# Tuning a minibinder against a META domain protein

The target is a META domain-containing protein from Sedimentitalea sp., and the sequence used here may be a single domain of it.

Target sequence: MHPAYFVVVALCLSNCARDETVAAYGGANRVWTLAELDGQRIDTRTTLTFPGKGQISGHGPCNAYTADMPAPYPWFETGRIARTKTACPDLATEERYFEVLSGMTQSEVSGPTLVLRNNSGQELVFIARD

Starting minibinder, 67 residues: SEEEEDEREARRFLRELVRLARRRGFGNRSALFRGVDVDEMSEDELVEFLYRRYKRRYRRYMRRKRQ

The site on the target has two main parts: a loop carrying P72, Y73, P74 and W75, and a strand surface that includes Q106, E108, V109, V115 and R117. The binder's first helix spans both, its second helix lies against the target loop, and its connecting loop reaches the strands and target Y73.

All structures and binding changes here are computational predictions, not experimental observations. Each step mutates the best design so far and is compared with it.

## Step 1: R57I

Problem: Does R57I, in the second helix, hurt or help binding?

Solution: It hurts predicted binding. The arginine rests against target E20 and P72 and hydrogen-bonds to Y25, while isoleucine keeps only P72. A branched hydrocarbon offers no polar interactions, though the contacts alone do not establish which loss matters. R57 stays.

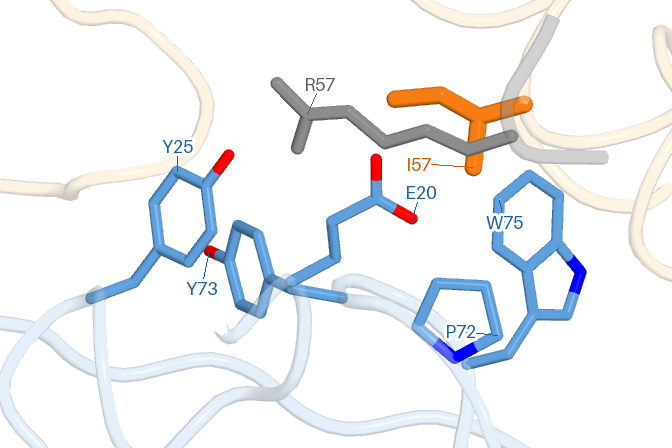
R57I near target E20, Y25 and P72, with the old side chain gray, the new one orange and target residues blue. The close-ups each come from a single predicted structure, whose polar contacts are dashed; the text follows the consensus of the predictions, so the two can differ.

## Step 2: L17E+Y54N

Problem: Does L17E+Y54N, one mutation in each helix, favor or disfavor binding?

Solution: It disfavors binding in the model. Binder Y54 lies against target Y73, P74 and W75, whereas asparagine finds no lasting partner. Binder E17 loses leucine's contact with target Q106 and brings a negative charge near E108. Either mutation could be responsible, and both are dropped.

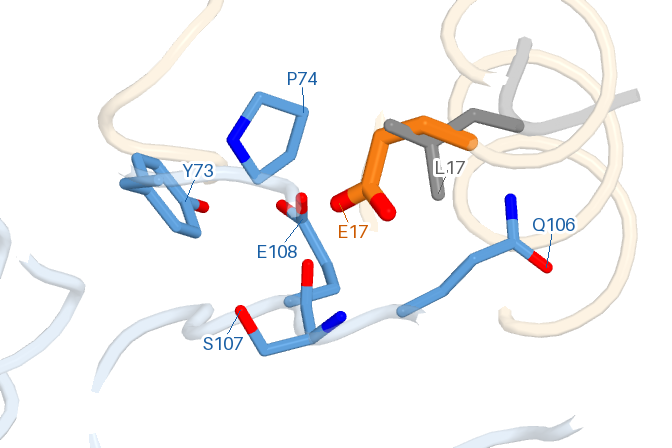
L17E beside target P74, Q106 and E108.

## Step 3: Y54F

Problem: True or false: Y54F makes this a weaker binder?

Solution: False, it is predicted to bind more strongly. Phenylalanine touches the same target residues as tyrosine, Y73, P74 and W75, so the contacts do not explain the gain. Perhaps this largely nonpolar patch prefers a ring with no hydroxyl to bury. Y54F is carried forward.

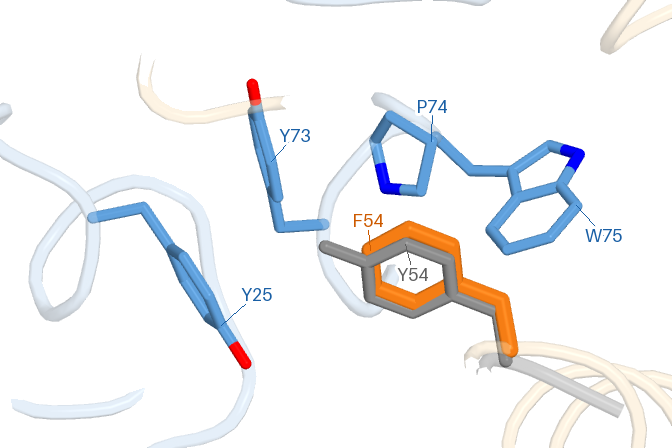
Y54F among target Y25, Y73, P74 and W75.

## Step 4: F54A

Problem: Is the binder improved by F54A?

Solution: It appears not; predicted binding worsens sharply. Alanine reaches target W75 but not Y73 or P74. Backbone hydrogen bonds from binder A31 to target V109 and from binder L32 to target Y73 also disappear, suggesting that the ring helps seat the connecting loop. F54 stays.

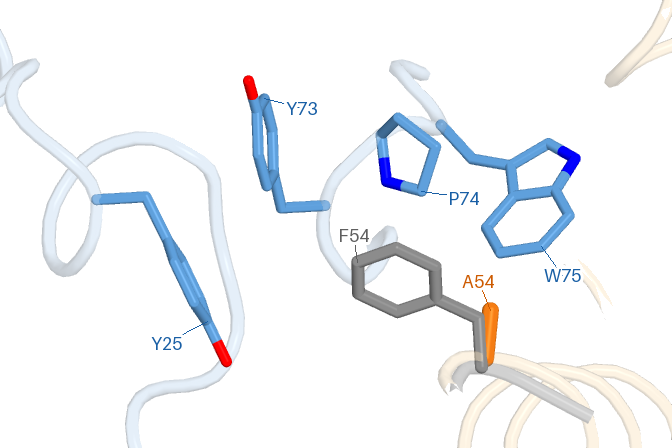
F54A with target Y73, P74 and W75.

## Step 5: R24K+L32Q

Problem: Is binding diminished in the R24K+L32Q variant?

Solution: Yes, predicted binding is greatly diminished. In the first helix, lysine keeps the salt bridge to target E123 but loses V115. In the loop, glutamine hydrogen-bonds to target Y73 and E108 but gives up P74, and binder A31 loses its backbone bond to target V109. New polar contacts seem not to repay these losses, though neither mutation can be singled out. Both are dropped.

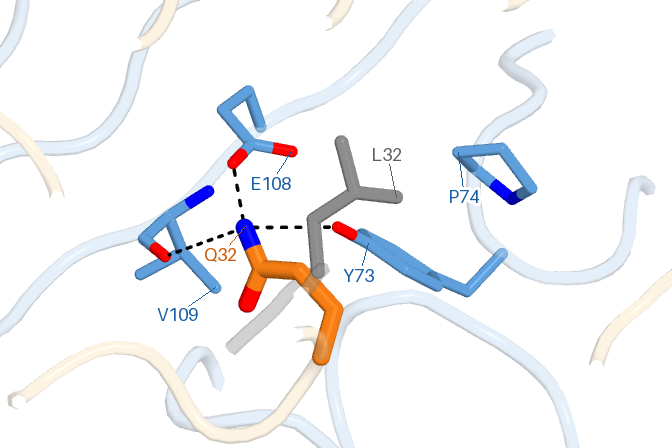
L32Q near target Y73, P74, E108 and V109.

## Step 6: F54R

Problem: Does F54R impair binding?

Solution: Yes, modelled binding is severely impaired. Arginine reaches target P74 and W75 but misses Y73, and the backbone bond between binder A31 and target V109 goes again. A flexible, charged chain is probably a poor substitute for a flat nonpolar ring, so F54 remains.

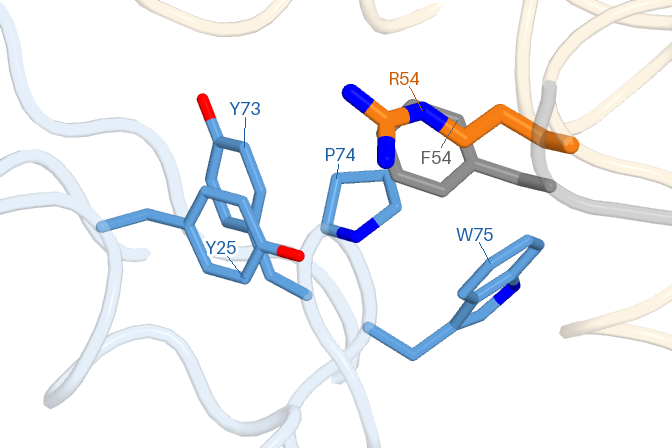
F54R beside target Y73, P74 and W75.

## Step 7: E16Q+R57Q

Problem: Does E16Q+R57Q hurt or help binding?

Solution: It helps, according to the prediction. Binder position 16, in the first helix, only grazes target R117 before and after. Binder Q57 keeps target E20 and P72 but loses the hydrogen bond to Y25. Meanwhile, binder F54 gains contact with target Y25, and binder Y61 with target P70. The second helix may settle more snugly, but the credit belongs to the pair, and both are carried forward.

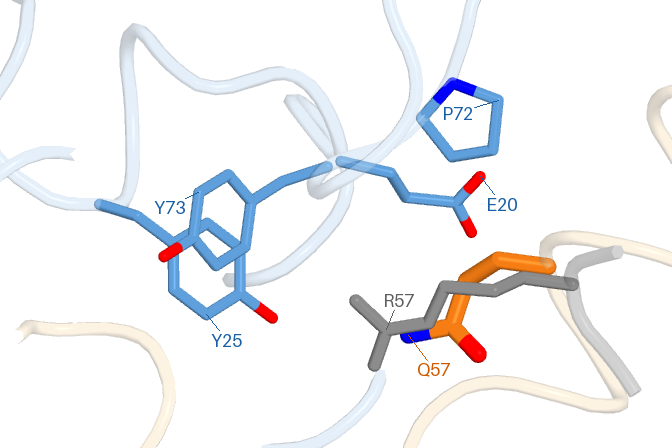
R57Q with target E20, Y25 and P72.

## Step 8: R24Y

Problem: Does R24Y favor or disfavor binding?

Solution: It strongly disfavors predicted binding. Arginine leans on target V115 and forms a salt bridge with E123. Tyrosine touches target V125 instead and offers E123 only an uncharged hydrogen bond. This acidic part of the site probably prefers a positive partner, and R24 stays.

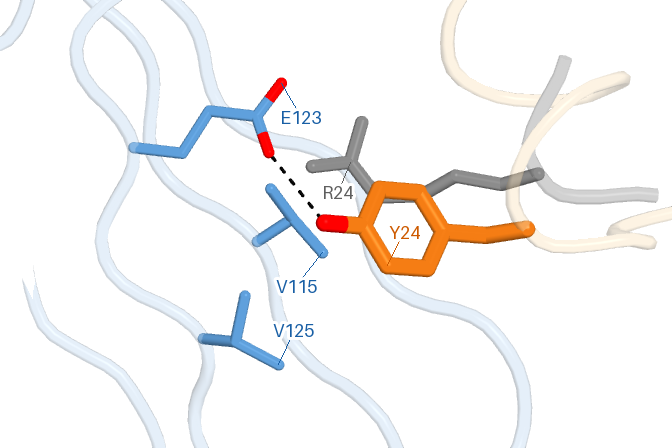
R24Y near target V115, E123 and V125.

## Step 9: F13D

Problem: True or false: F13D, in the first helix, weakens binding?

Solution: False, predicted binding becomes much stronger. Phenylalanine sits against target P74, W75, T105 and Q106. Aspartate stays against W75 and Q106 and hydrogen-bonds to both, as well as to target N119. Along the helix, binder A10, Q16 and L20 gain contact with target W75, R117 and V115, respectively.

Tryptophan, glutamine and asparagine can all donate hydrogen bonds, so a small acceptor plausibly suits this spot and lets the helix sit closer. F13D is carried forward.

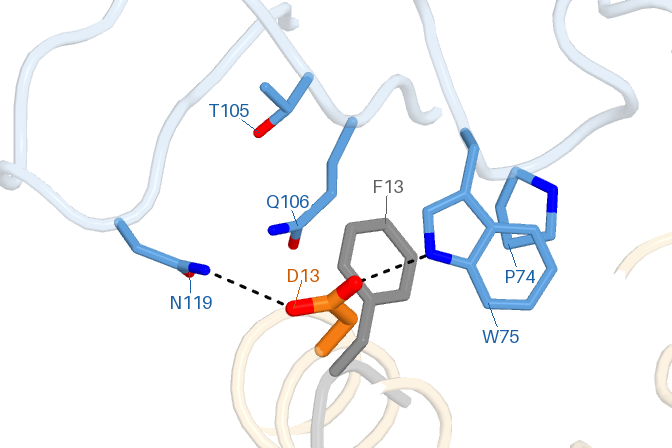
F13D among target W75, Q106 and N119.

## Step 10: F26M+L32F

Problem: Is the binder improved by F26M+L32F, both in the connecting loop?

Solution: It appears not; computed binding worsens. Methionine keeps the ring's contacts with target E108, S110, T113 and V115, adding V109 and a backbone hydrogen bond to S110. However, binder position 32 loses its backbone bond to target Y73, as does binder A31 to target V109. The loop may touch more while sitting less well. Neither mutation is kept.

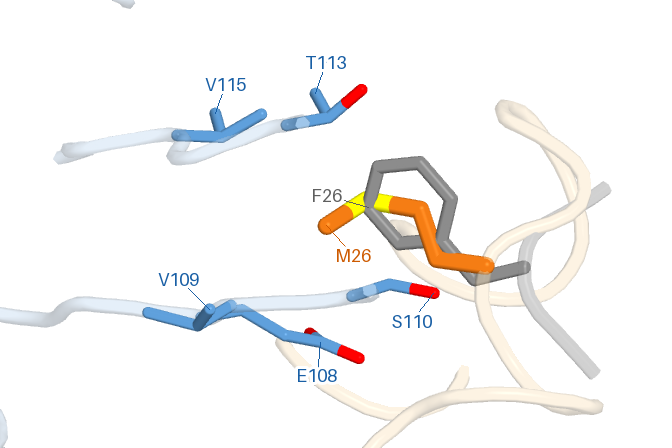
F26M over target E108, V109, S110, T113 and V115.

## Step 11: L32W+Y58M

Problem: Is binding diminished in the L32W+Y58M variant?

Solution: Yes, the model shows a large drop. Tryptophan keeps leucine's partners and adds target S107, while methionine, in the second helix, keeps target W75 and adds P74. Yet binder D13 loses its hydrogen bonds to target Q106 and N119. The pair may nudge the first helix out of position, and it is discarded.

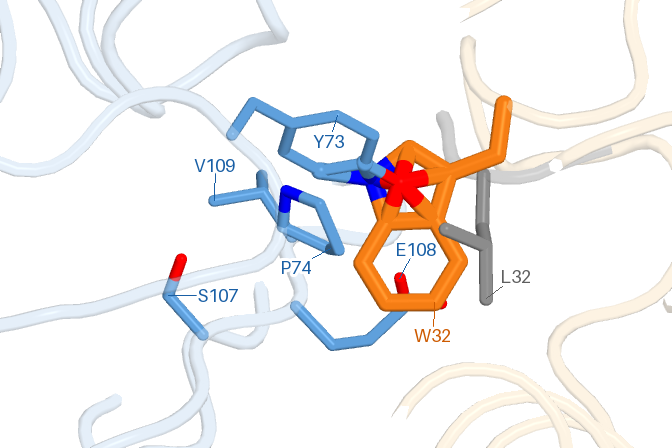
L32W beside target Y73, P74, S107 and E108.

## Step 12: L32F

Problem: Does L32F on its own impair binding?

Solution: Yes, predicted binding is impaired. Like leucine, phenylalanine touches target Y73, P74 and E108, and the backbone bond to Y73 survives, so the contacts leave the result unexplained. Leucine's size and shape may simply fit better. L32 stays.

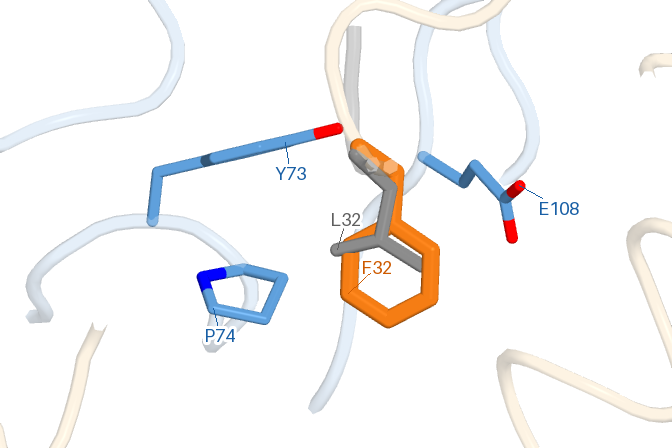
L32F with target Y73, P74 and E108.

## Step 13: A21P

Problem: Does A21P hurt or help binding?

Solution: It hurts predicted binding badly. Alanine only brushes target E108, and proline makes no stable contact. Proline lacks the backbone NH that a helix relies on, so it probably distorts the first helix. Consistent with that, binder D13 loses its hydrogen bond to target Q106, and binder Q16 leaves target R117. A21 stays.

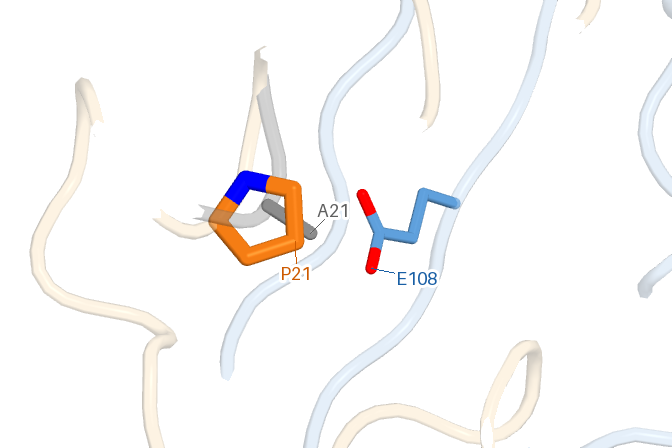
A21P near target E108.

## Step 14: R34D

Problem: Does R34D, in the connecting loop, favor or disfavor binding?

Solution: It does neither to any clear degree in the model. Arginine only skims target A24 and Y25, and aspartate has no persistent partner. The position seems too peripheral for even a charge reversal to matter much. The mutation is not kept.

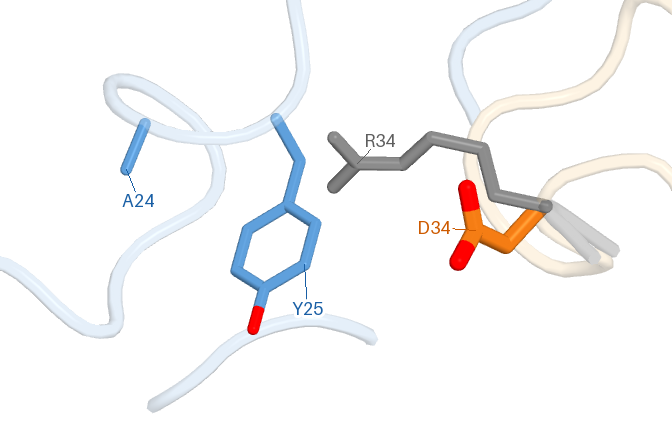
R34D near target A24 and Y25.

## Step 15: F26R+Q57N

Problem: True or false: F26R+Q57N makes this a weaker binder?

Solution: True, it is predicted to be far weaker. Arginine hardly reaches target E108, S110, T113 and V115, which the ring covers. Asparagine keeps target E20 and P72 and adds a hydrogen bond to E20. Binder D13 and L32 lose hydrogen bonds to target N119 and Y73, respectively. Uncovering the strands is a plausible cause, although the mutations are not separated here. Both are dropped.

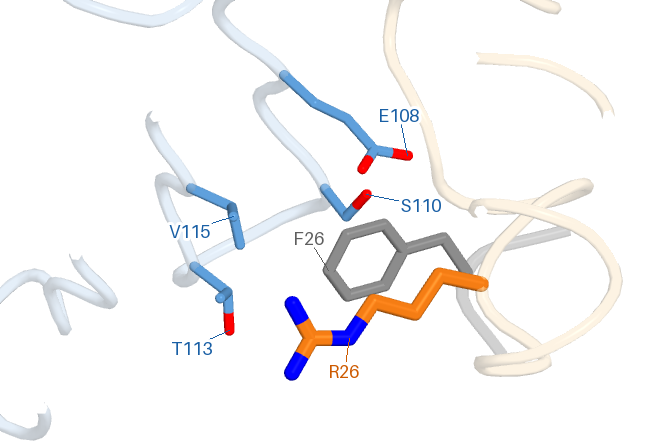
F26R over target E108, S110, T113 and V115.

## Step 16: F33Y

Problem: Is the binder improved by F33Y?

Solution: It appears not; predicted binding barely changes. Neither ring at this loop position stays in contact with the target, so the added hydroxyl presumably has nothing there to engage. F33 stays.

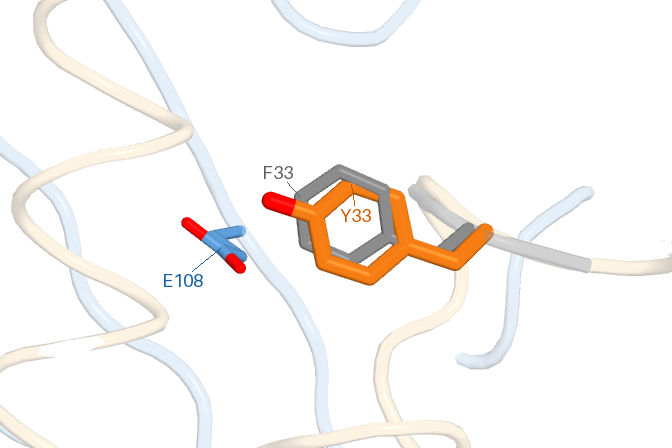
F33Y with target E108.

## Step 17: L17E

Problem: Is binding diminished by L17E alone?

Solution: Yes, it is diminished in the model. Glutamate hydrogen-bonds to target Q106, but loses leucine's contact with P74 and sits near the negatively charged E108. Binder D13 also loses its side-chain bonds to target Q106 and N119, gaining a backbone bond to Q106 instead. Repulsion and competition for Q106 may both contribute. L17 stays.

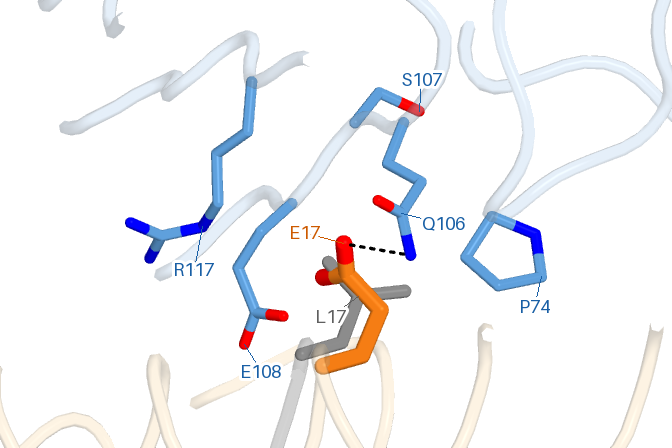
L17E among target P74, Q106, E108 and R117.

## Step 18: Q57V

Problem: Does Q57V impair binding?

Solution: No; predicted binding is left about intact. Valine keeps target P72 and loses E20, much as isoleucine does in step 1, so losing E20 is not always costly. The two steps start from different residues and designs, which may explain their different outcomes. With no clear gain, Q57 stays.

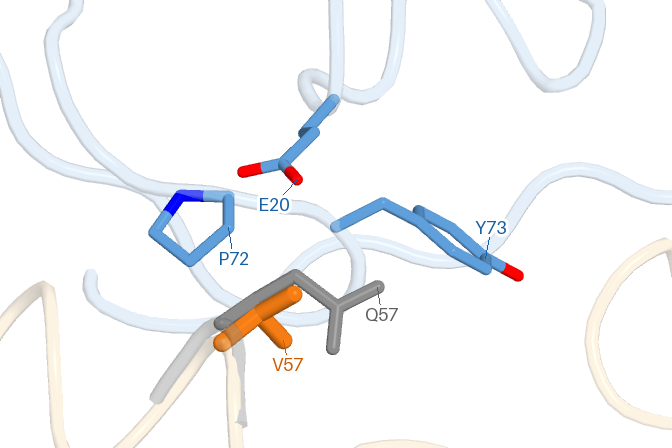
Q57V beside target E20, P72 and Y73.

## Step 19: F26I

Problem: Does F26I hurt or help binding?

Solution: It hurts computed binding. Isoleucine holds target E108 and S110 but falls short of T113 and V115, and binder L32 loses contact with target E108. Being hydrophobic is apparently not enough here without the ring's breadth. F26 stays.

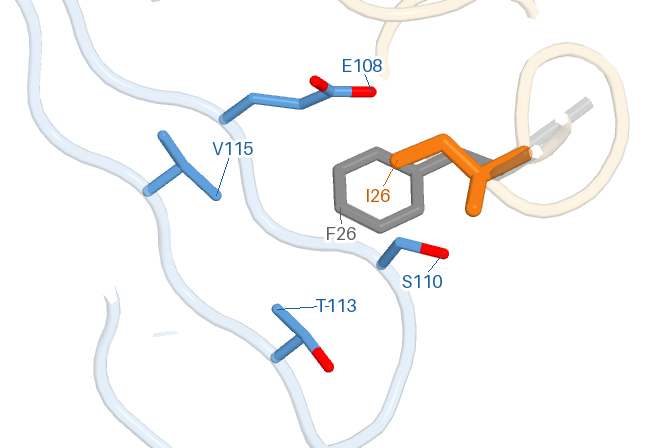
F26I over target E108, S110, T113 and V115.

## The final design

The best design overall carries F13D+E16Q+Y54F+R57Q. It is predicted to bind far better than the starting design, and its interface is modelled with confidence.

Final sequence: SEEEEDEREARRDLRQLVRLARRRGFGNRSALFRGVDVDEMSEDELVEFLYRRFKRQYRRYMRRKRQ

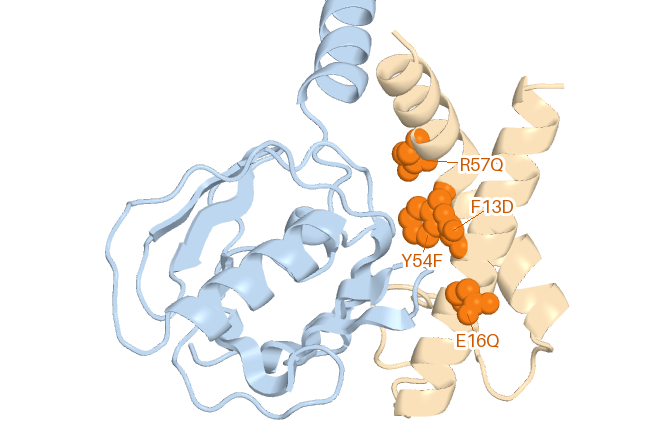
The final complex, with the target pale blue, the binder pale orange and side chains that differ from the start as orange spheres.

## What this target wants from a binder

The predictions favor well-fitted nonpolar side chains at the heart of the interface. Binder F54 covers target Y73, P74 and W75, and outperforms tyrosine, alanine and arginine. Binder F26 spans target E108, S110, T113 and V115. Leucine is preferred at binder positions 17 and 32, both against target P74.

They also favor specific polar partners: aspartate at binder position 13 for target W75, Q106 and N119, and arginine at binder position 24 for target E123 and E36. The glutamines at binder positions 16 and 57 are supported as a pair, with valine about as good at 57. Binder positions 33 and 34 tolerate the changes tried.

The predictions argue against proline within the first helix, an acid at binder position 17 near target E108, and extra bulk at binder position 32. Several poorer variants also lose the backbone bonds from binder A31 and L32 to target V109 and Y73, or the hydrogen bonds around binder D13. Preserving those interactions appears to matter more than adding new contacts.